Client: The target is a bacterial HicB-like antitoxin of toxin-antitoxin system domain-containing protein.

Target sequence: MHNEFTAIVERDGKWFIAHCPEVPGANGQGKTKAECLKSLGAAIQLILDDRRDDALRGLPAGAKRELVAIG

Starting nanobody, numbered sequentially along the chain: QVQLVESGGGLVQAGGSLRLSCAASGRTFSDYNMAWFRRAPGKEREFVAAINWRGRSTYYTDSVKGRFTISRDHAKNTVSLQMNSLRPEDTAVYYCAANGFGGLAIRFVSSWGQGTRVTVSA

Here is the predicted structure of the unmutated complex.
């Protein structure tokens, strides 16, 4: 799994806002760019954790979960 | 349309605790990432805490980490915010928010509650 994601950052009044093209629905905001990216990173993590949990629902008996590292 | 109703606000002394609750109803979204935001007097609405749809992963703004706990109950379609070790700077109107797309930015919040007032006296 990649440990980096794309952030598209813009200004919205006093806020920096950002979204991640690779993770639909992920967005964040902050008063500084650094805070905004931290917020976006949290949103990405929340979504990906849900996707992983959803993928593990209803596995047939005998199926084995393994982890594969990329990079 | 999702309807959100907050409750549990009130007046509490510094160091005390409160538990906020948010009941979700409606047919527009069956499952949501849920969040709490707050608006202090003279300030803009800011993010407090979020919990993902499954309820396993949470995220908190730095100023509340270790003191606040977000949780959800899928059977009752509620999200809660346990607030411990309250400080005067936690005084705000607290809003429940539904983020059907997982976002944390105010601009993309799908639905807001009416808010519940929390006052923390010194």
């Amino acid at each position: 799994m990649h440990n980096e994601f794309t952030a598209i950052v813009e200004r919205d009044g006093k806020w920096f806002i950002a979204h991640c093209p690779e993770v639909p629905g992920a967005n964040g905001q902050g008063k500084t760019k650094a805070e905004c990216l931290k917020s976006l990173g949290a949103a990405i993590q929340l979504i990906l954790d849900d996707r992983r949990d959803d993928a593990l629902r209803g596995l047939p008996a005998g199926a084995k979960r393994e982890l594969v590292a990329i990079g | 349309q999702v309807q959100l109703v907050e409750s549990g606000g009130g007046l509490v002394q510094a160091g005390g605790s409160l538990r906020l609750s948010c009941a979700a109803s409606g047919r527009t979204f069956s499952d949501y990432n849920m969040a709490w935001f707050r608006r202090a007097p003279g300030k803009e609405r800011e993010f407090v805490a979020a919990i993902n749809w499954r309820g396993r992963s949470t995220y908190y703004t730095d100023s509340v980490k270790g003191r606040f706990t977000i949780s959800r109950d899928h059977a009752k379609n509620t999200v809660s915010l346990q607030m411990n070790s309250l400080r005067p700077e936690d005084t705000a109107v607290y809003y429940c928010a539904a983020n059907g797309f997982g976002g944390l930015a105010i601009r993309f919040v799908s639905s807001w509650g009416q808010g519940t007032r929390v006052t923390v006296s010194a």

Consultant: Every structure and binding effect here is a computed prediction, with no laboratory measurement behind it.

Client: Does swapping the binder's serine 57 to leucine do anything to binding at all?

Consultant: Yes, it weakens predicted binding, so the starting design remains the incumbent, our best so far. Ser57, in CDR2, rests against target Asp49 and hydrogen-bonds to it. The variant has no reliable pose, but replacing a small hydroxyl with a bulky hydrocarbon probably suits that carboxylate poorly.

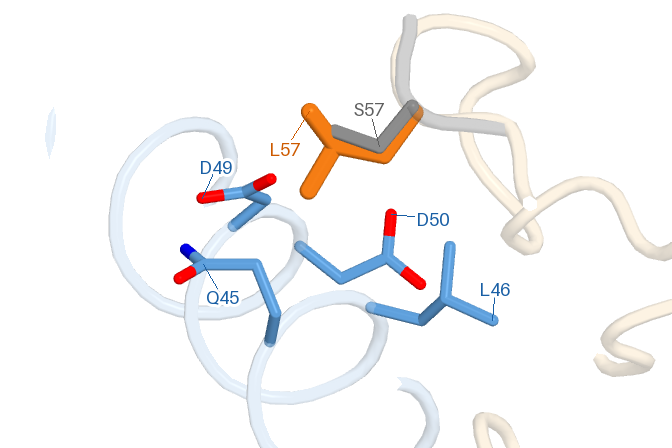
Serine 57 to leucine, overlaid on the earlier pose, with the old side chain gray, the new one orange and target Gln45, Leu46, Asp49 and Asp50 blue. The close-ups each come from a single predicted structure, whose polar contacts are dashed; some don't hold up in repeat predictions, and the text doesn't count them.

Client: Is it correct to say that the glycine 103 to proline design outperforms the incumbent?

Consultant: No, it is predicted to underperform badly. Gly103, in CDR3, hydrogen-bonds to target Gly25, backbone to backbone. Proline lacks an amide hydrogen and restricts the chain's shape, either of which could disrupt that pairing, though the variant's placement is uncertain.

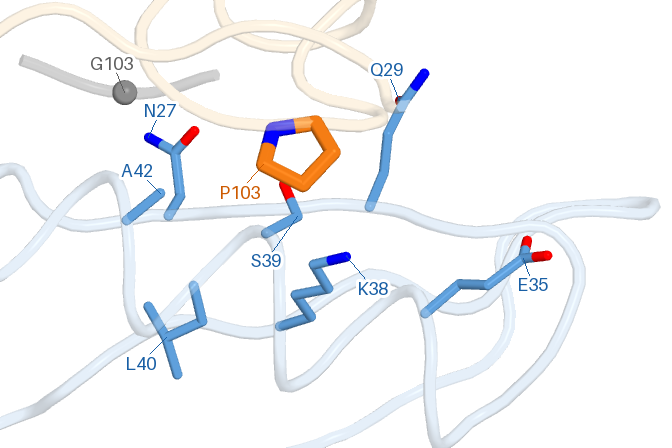
Glycine 103 to proline, overlaid on the earlier pose, near target Asn27, Gln29, Ser39 and Ala42.

Client: Does leucine 104 to phenylalanine weaken the interaction with the target?

Consultant: Yes, the modelled interaction weakens. In CDR3, Leu104 bonds through its backbone to target Asn27 while nestling against Ala42 and Ala43 on a target helix. No dependable pose emerges for phenylalanine; its rigid ring may be too large for that space.

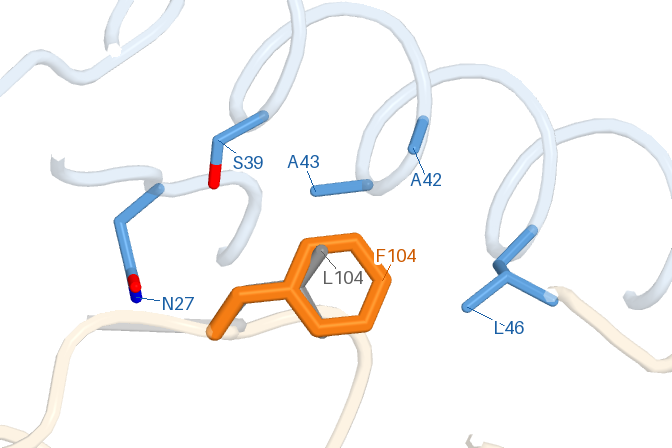
Leucine 104 to phenylalanine beside target Asn27, Ala42, Ala43 and Leu46.

Client: Do tyrosine 59 to aspartate and phenylalanine 101 to leucine together affect binding?

Consultant: Yes, they greatly weaken it in the prediction. Tyr59 in CDR2 lies against target Ala42, and Phe101 in CDR3 against target Gly25. A charge beside Ala42's methyl group could be costly, but with an uncertain pose and simultaneous swaps, I cannot assign the blame.

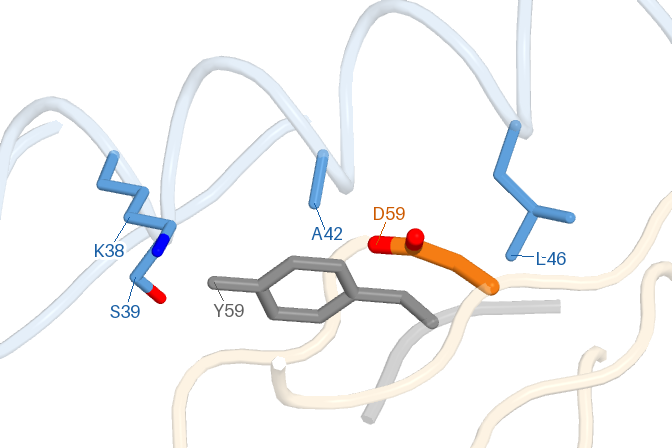
Tyrosine 59 to aspartate beside target Lys38, Ser39, Ala42 and Leu46.

Client: Is it fair to say that tyrosine 59 to tryptophan beats the incumbent?

Consultant: No, its computed binding falls short. Tryptophan is also aromatic, yet no trustworthy pose shows it taking over tyrosine's contact with target Ala42. The ring's size and shape, or tyrosine's hydroxyl, may matter here.

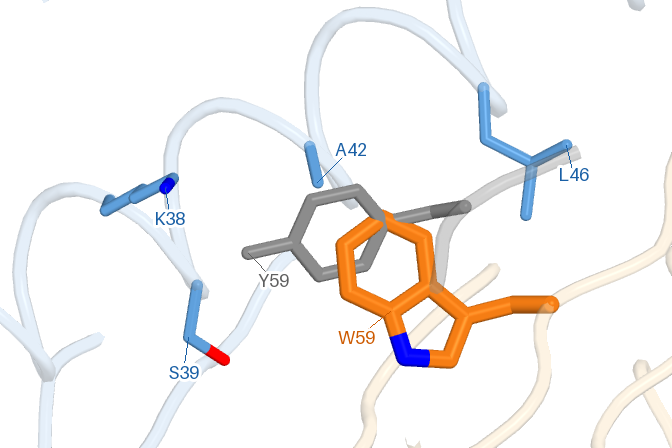
Tyrosine 59 to tryptophan beside target Lys38, Ser39, Ala42 and Leu46.

Client: Does phenylalanine 101 to glycine weaken the interaction?

Consultant: No, the predicted interaction tightens greatly, and this design becomes the incumbent. Where Phe101 presses against target Gly25, Gly101 only grazes the target's Pro24, Gly25, Ala26 and Ile47. Such faint contacts hardly explain the gain. My inference is that removing the ring relieves crowding, or that glycine lets CDR3 settle more comfortably against this target loop.

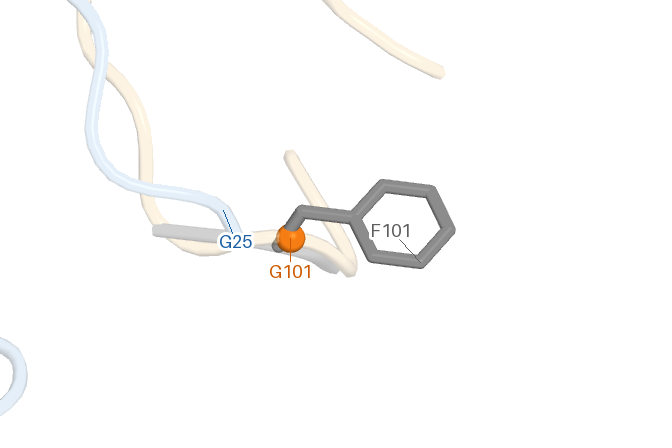
Phenylalanine 101 to glycine beside target Gly25.

Client: Does combining glycine 101 to threonine with isoleucine 106 to serine do anything to binding?

Consultant: Not really; it is predicted to be neutral, so neither swap is kept. Thr101 contacts target Gly25 and hydrogen-bonds to its backbone. Further along CDR3, Ser106 keeps isoleucine's backbone bond to target Gln29 and trades packing for a hydrogen bond. Meanwhile binder Arg56 loses a salt bridge to target Asp49, so gains and losses may cancel.

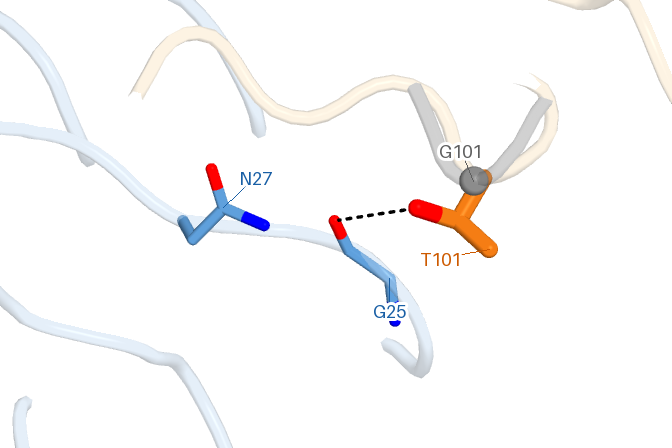
Glycine 101 to threonine beside target Gly25 and Asn27.

Client: Would you say the tyrosine 59 to glycine design outperforms the incumbent?

Consultant: No, it is expected to bind far less well. Its pose is unresolved, but glycine has no side chain to cover target Ala42. Since tryptophan also loses ground, this position seems to need bulk of a particular shape.

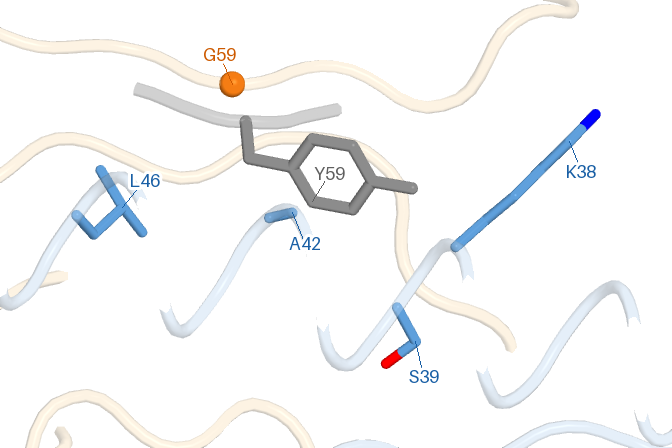
Tyrosine 59 to glycine beside target Lys38, Ser39, Ala42 and Leu46.

Client: Do asparagine 52 to isoleucine and arginine 107 to histidine weaken the interaction?

Consultant: Yes, the modelled interaction weakens sharply. Asn52, in CDR2, sits against target Leu46 and Asp50, hydrogen-bonding to Asp50 and to Leu46's backbone. Arg107, in CDR3, forms a salt bridge with target Asp12. Isoleucine's side chain cannot hydrogen-bond, and histidine is shorter than arginine and mostly uncharged. Either could be responsible, and there is no firm pose to consult.

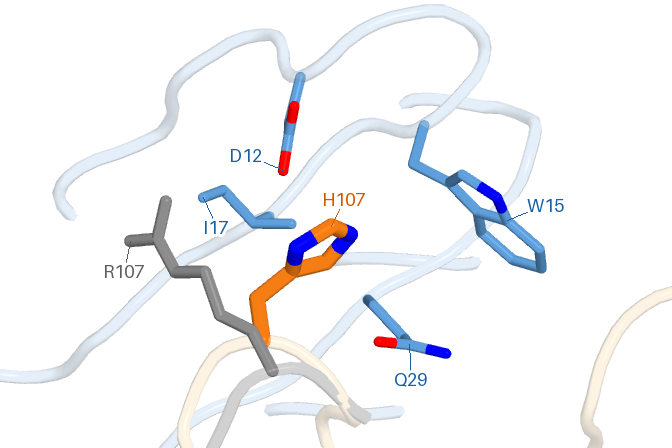
Arginine 107 to histidine beside target Asp12, Trp15, Ile17 and Gln29.

Client: Does arginine 56 to histidine have any effect on binding?

Consultant: Yes, it weakens predicted binding. Arg56, in CDR2, forms salt bridges with target Asp49 and Asp53 and leans on the latter. His56 manages only a hydrogen bond to Asp53. This acidic helix face appears to prefer a long, positively charged side chain.

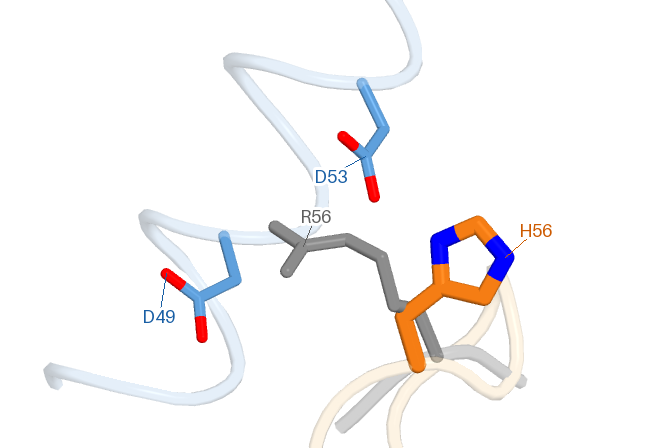
Arginine 56 to histidine beside target Asp49 and Asp53.

Client: Is it correct that asparagine 52 to arginine improves on the incumbent?

Consultant: No, it underperforms by a wide margin in the prediction. Arg52 still lies against target Leu46 and Asp50 and gains a salt bridge to Asp50. However, asparagine's hydrogen bonds disappear, and binder Trp53 loses its hydrogen bonding and packing with that aspartate. The longer side chain probably disrupts a close-fitting network worth more than the new charge pair.

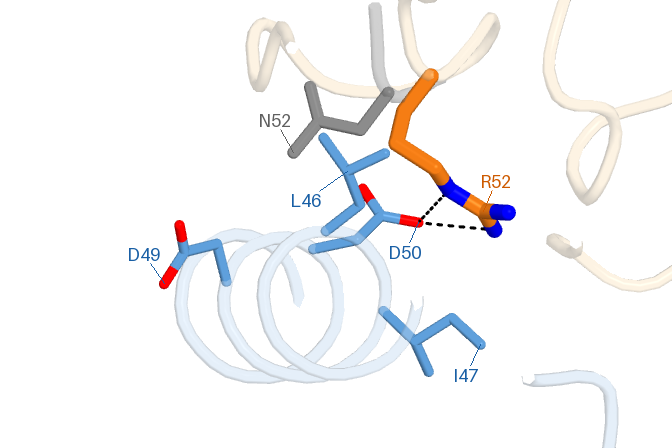
Asparagine 52 to arginine beside target Leu46, Ile47, Asp49 and Asp50.

Client: Does serine 57 to threonine, together with glycine 103 to lysine, weaken the interaction?

Consultant: Yes, computed binding drops steeply. With no convincing pose, the fate of Ser57's bond to target Asp49 and Gly103's bond to target Gly25 is unknown. Both swaps add bulk where the incumbent has little, so crowding is plausible, but their effects cannot be separated.

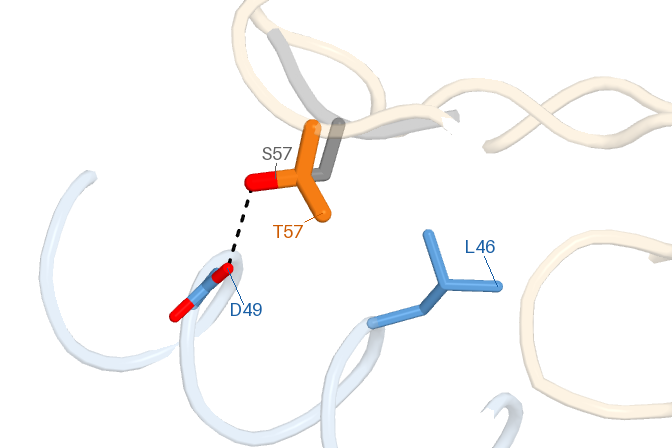
Serine 57 to threonine beside target Leu46 and Asp49.

Client: Do isoleucine 106 to alanine and serine 110 to aspartate change binding at all?

Consultant: Yes, they strengthen predicted binding, and both enter the incumbent alongside Gly101. Ala106 gives up isoleucine's packing against target Gln29 but keeps the backbone bond, while binder Phe108 gains contact with target Ile17. Position 110, also in CDR3, makes no lasting target contact before or after. A large side chain at 106 seems dispensable, though neither swap can take the credit alone.

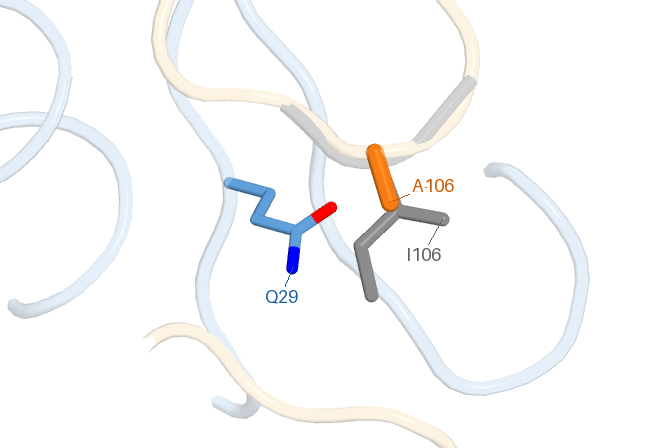
Isoleucine 106 to alanine beside target Gln29.

Client: Is it accurate to say that alanine 105 to tyrosine outperforms this incumbent?

Consultant: No, its expected binding is much poorer. Ala105, in CDR3, fits against the target strand at Asn27, Gly28 and Gln29, with a backbone hydrogen bond to Asn27. The variant cannot be placed reliably; I suspect a ring pries apart surfaces that a methyl group lets meet.

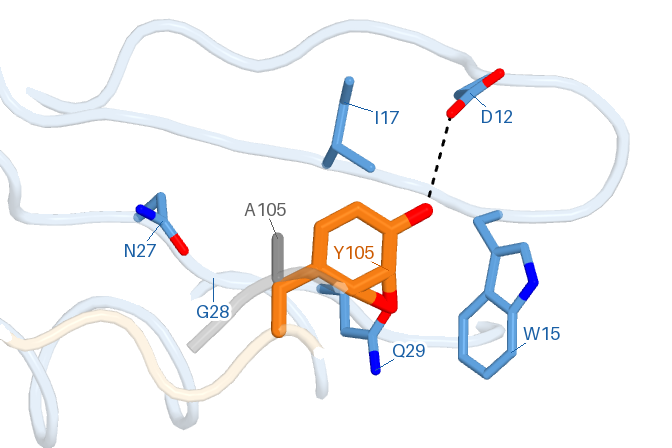
Alanine 105 to tyrosine near target Trp15, Ile17, Asn27, Gly28 and Gln29.

Client: Does glycine 55 to tyrosine weaken the interaction?

Consultant: Yes, severely, according to the prediction. Contacts do not explain it: Gly55 has no persistent partner on the target, and the variant's pose is uncertain. Glycine may permit a turn in CDR2 that positions the neighboring binder residues Arg54 and Arg56.

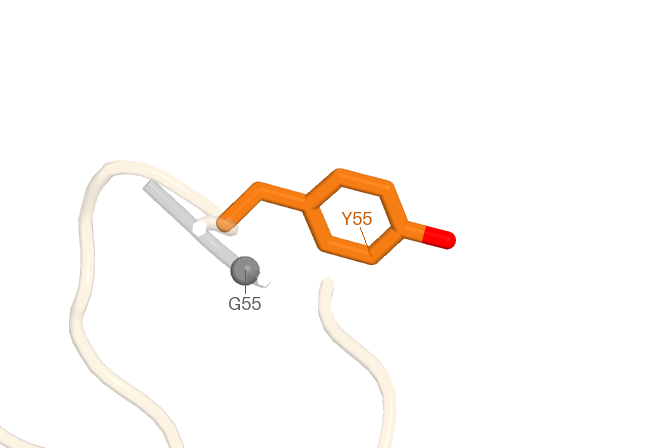
Glycine 55 to tyrosine, with no target residue close enough to be drawn.

Client: Does arginine 107 to tyrosine do anything to binding?

Consultant: Yes, it makes modelled binding far weaker. Arg107 pairs with the charge of target Asp12 and lies along target Ile17. Tyrosine could supply packing but no positive charge, so losing the salt bridge is a likely cause, although no settled pose confirms it.

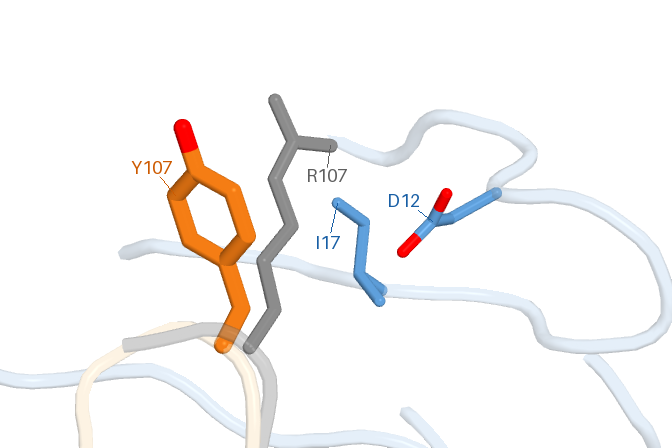
Arginine 107 to tyrosine, overlaid on the earlier pose, beside target Asp12 and Ile17.

Client: Does the design with leucine 104 to proline and alanine 105 to serine outperform the incumbent?

Consultant: No, it is predicted to trail far behind. Both original residues bond to target Asn27 through their backbones, with Leu104 touching the helix and Ala105 the strand. Proline could distort that pairing, and serine adds polarity in a snug spot. The pose is unclear, and neither swap is isolated.

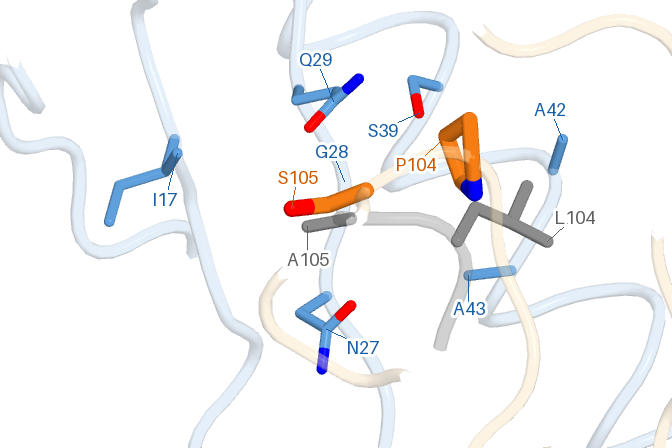
Leucine 104 to proline and alanine 105 to serine, overlaid on the earlier pose, near target Asn27, Gly28, Gln29, Ala42 and Ala43.

Client: Does asparagine 33 to threonine weaken the interaction?

Consultant: No, the computed interaction tightens, and Thr33 joins the incumbent. Asn33, in CDR1, only brushes target Leu46, Ile47 and Asp50, and threonine has no consistent target contact. Elsewhere, binder Tyr59 gains packing against target Lys38, and binder Leu104 against target Leu46. The benefit therefore looks indirect, perhaps through better seating of the neighboring loops.

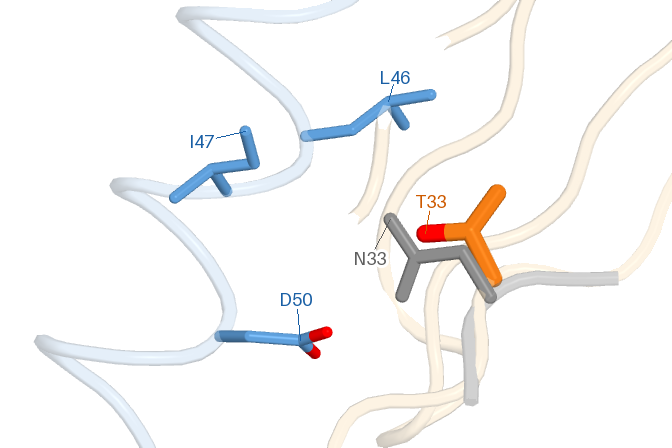
Asparagine 33 to threonine near target Leu46, Ile47 and Asp50.

Client: Does phenylalanine 108 to tyrosine affect binding at all?

Consultant: Not really; predicted binding is about the same, so Phe108 stays. Either ring at this CDR3 position rests against target Asn27, and the added hydroxyl finds no evident partner.

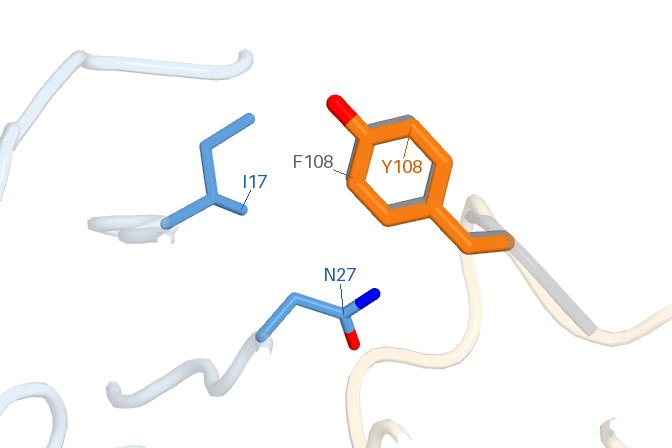
Phenylalanine 108 to tyrosine beside target Ile17 and Asn27.

Client: Which design is best overall?

Consultant: The one carrying asparagine 33 to threonine, phenylalanine 101 to glycine, isoleucine 106 to alanine and serine 110 to aspartate. It is predicted to bind far better than the start, and its interface is modelled with confidence.

Its sequence: QVQLVESGGGLVQAGGSLRLSCAASGRTFSDYTMAWFRRAPGKEREFVAAINWRGRSTYYTDSVKGRFTISRDHAKNTVSLQMNSLRPEDTAVYYCAANGGGGLAARFVDSWGQGTRVTVSA

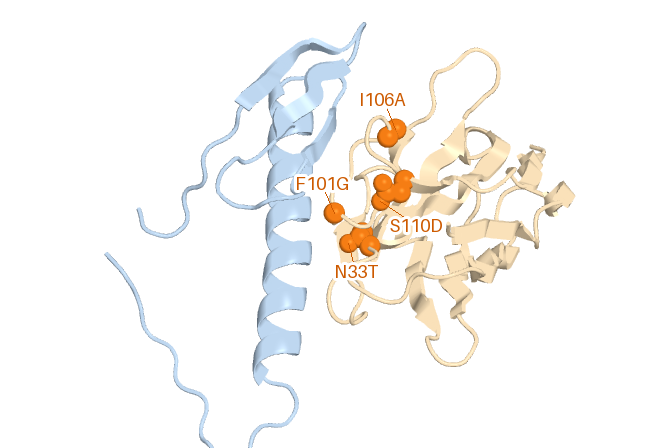
The whole final complex, with the target pale blue, the binder pale orange and the side chains that differ from the start as orange spheres.

Client: So what does this target want from a binder?

Consultant: The predictions favor a CDR3 whose backbone, from 103 to 106, hydrogen-bonds along target Gly25, Asn27 and Gln29. That goes with glycine at 103, leucine at 104 reaching target Ala42, Ala43 and Leu46, and alanine at 105; a small residue suffices at 106. Glycine is much preferred to phenylalanine at 101, though threonine is tolerated when paired with Ser106. Binder Arg107 supplies a positive charge for target Asp12, and either phenylalanine or tyrosine at 108 covers target Asn27.

On the target's helix, they favor small polar side chains from binder Asn52 and Ser57 for target Asp50 and Asp49, a long cation from binder Arg56 for target Asp49 and Asp53, and the ring of binder Tyr59 over target Lys38 and Ala42. Away from direct contact, they prefer threonine at binder position 33 and glycine at 55.

They argue against extra bulk at binder positions 52, 55, 57, 104 and 105, proline in the paired CDR3 stretch, shrinking or enlarging Tyr59, and removing the charge at 56 or 107. Even a new salt bridge is disfavored when it comes at the expense of the hydrogen bonds around target Asp50.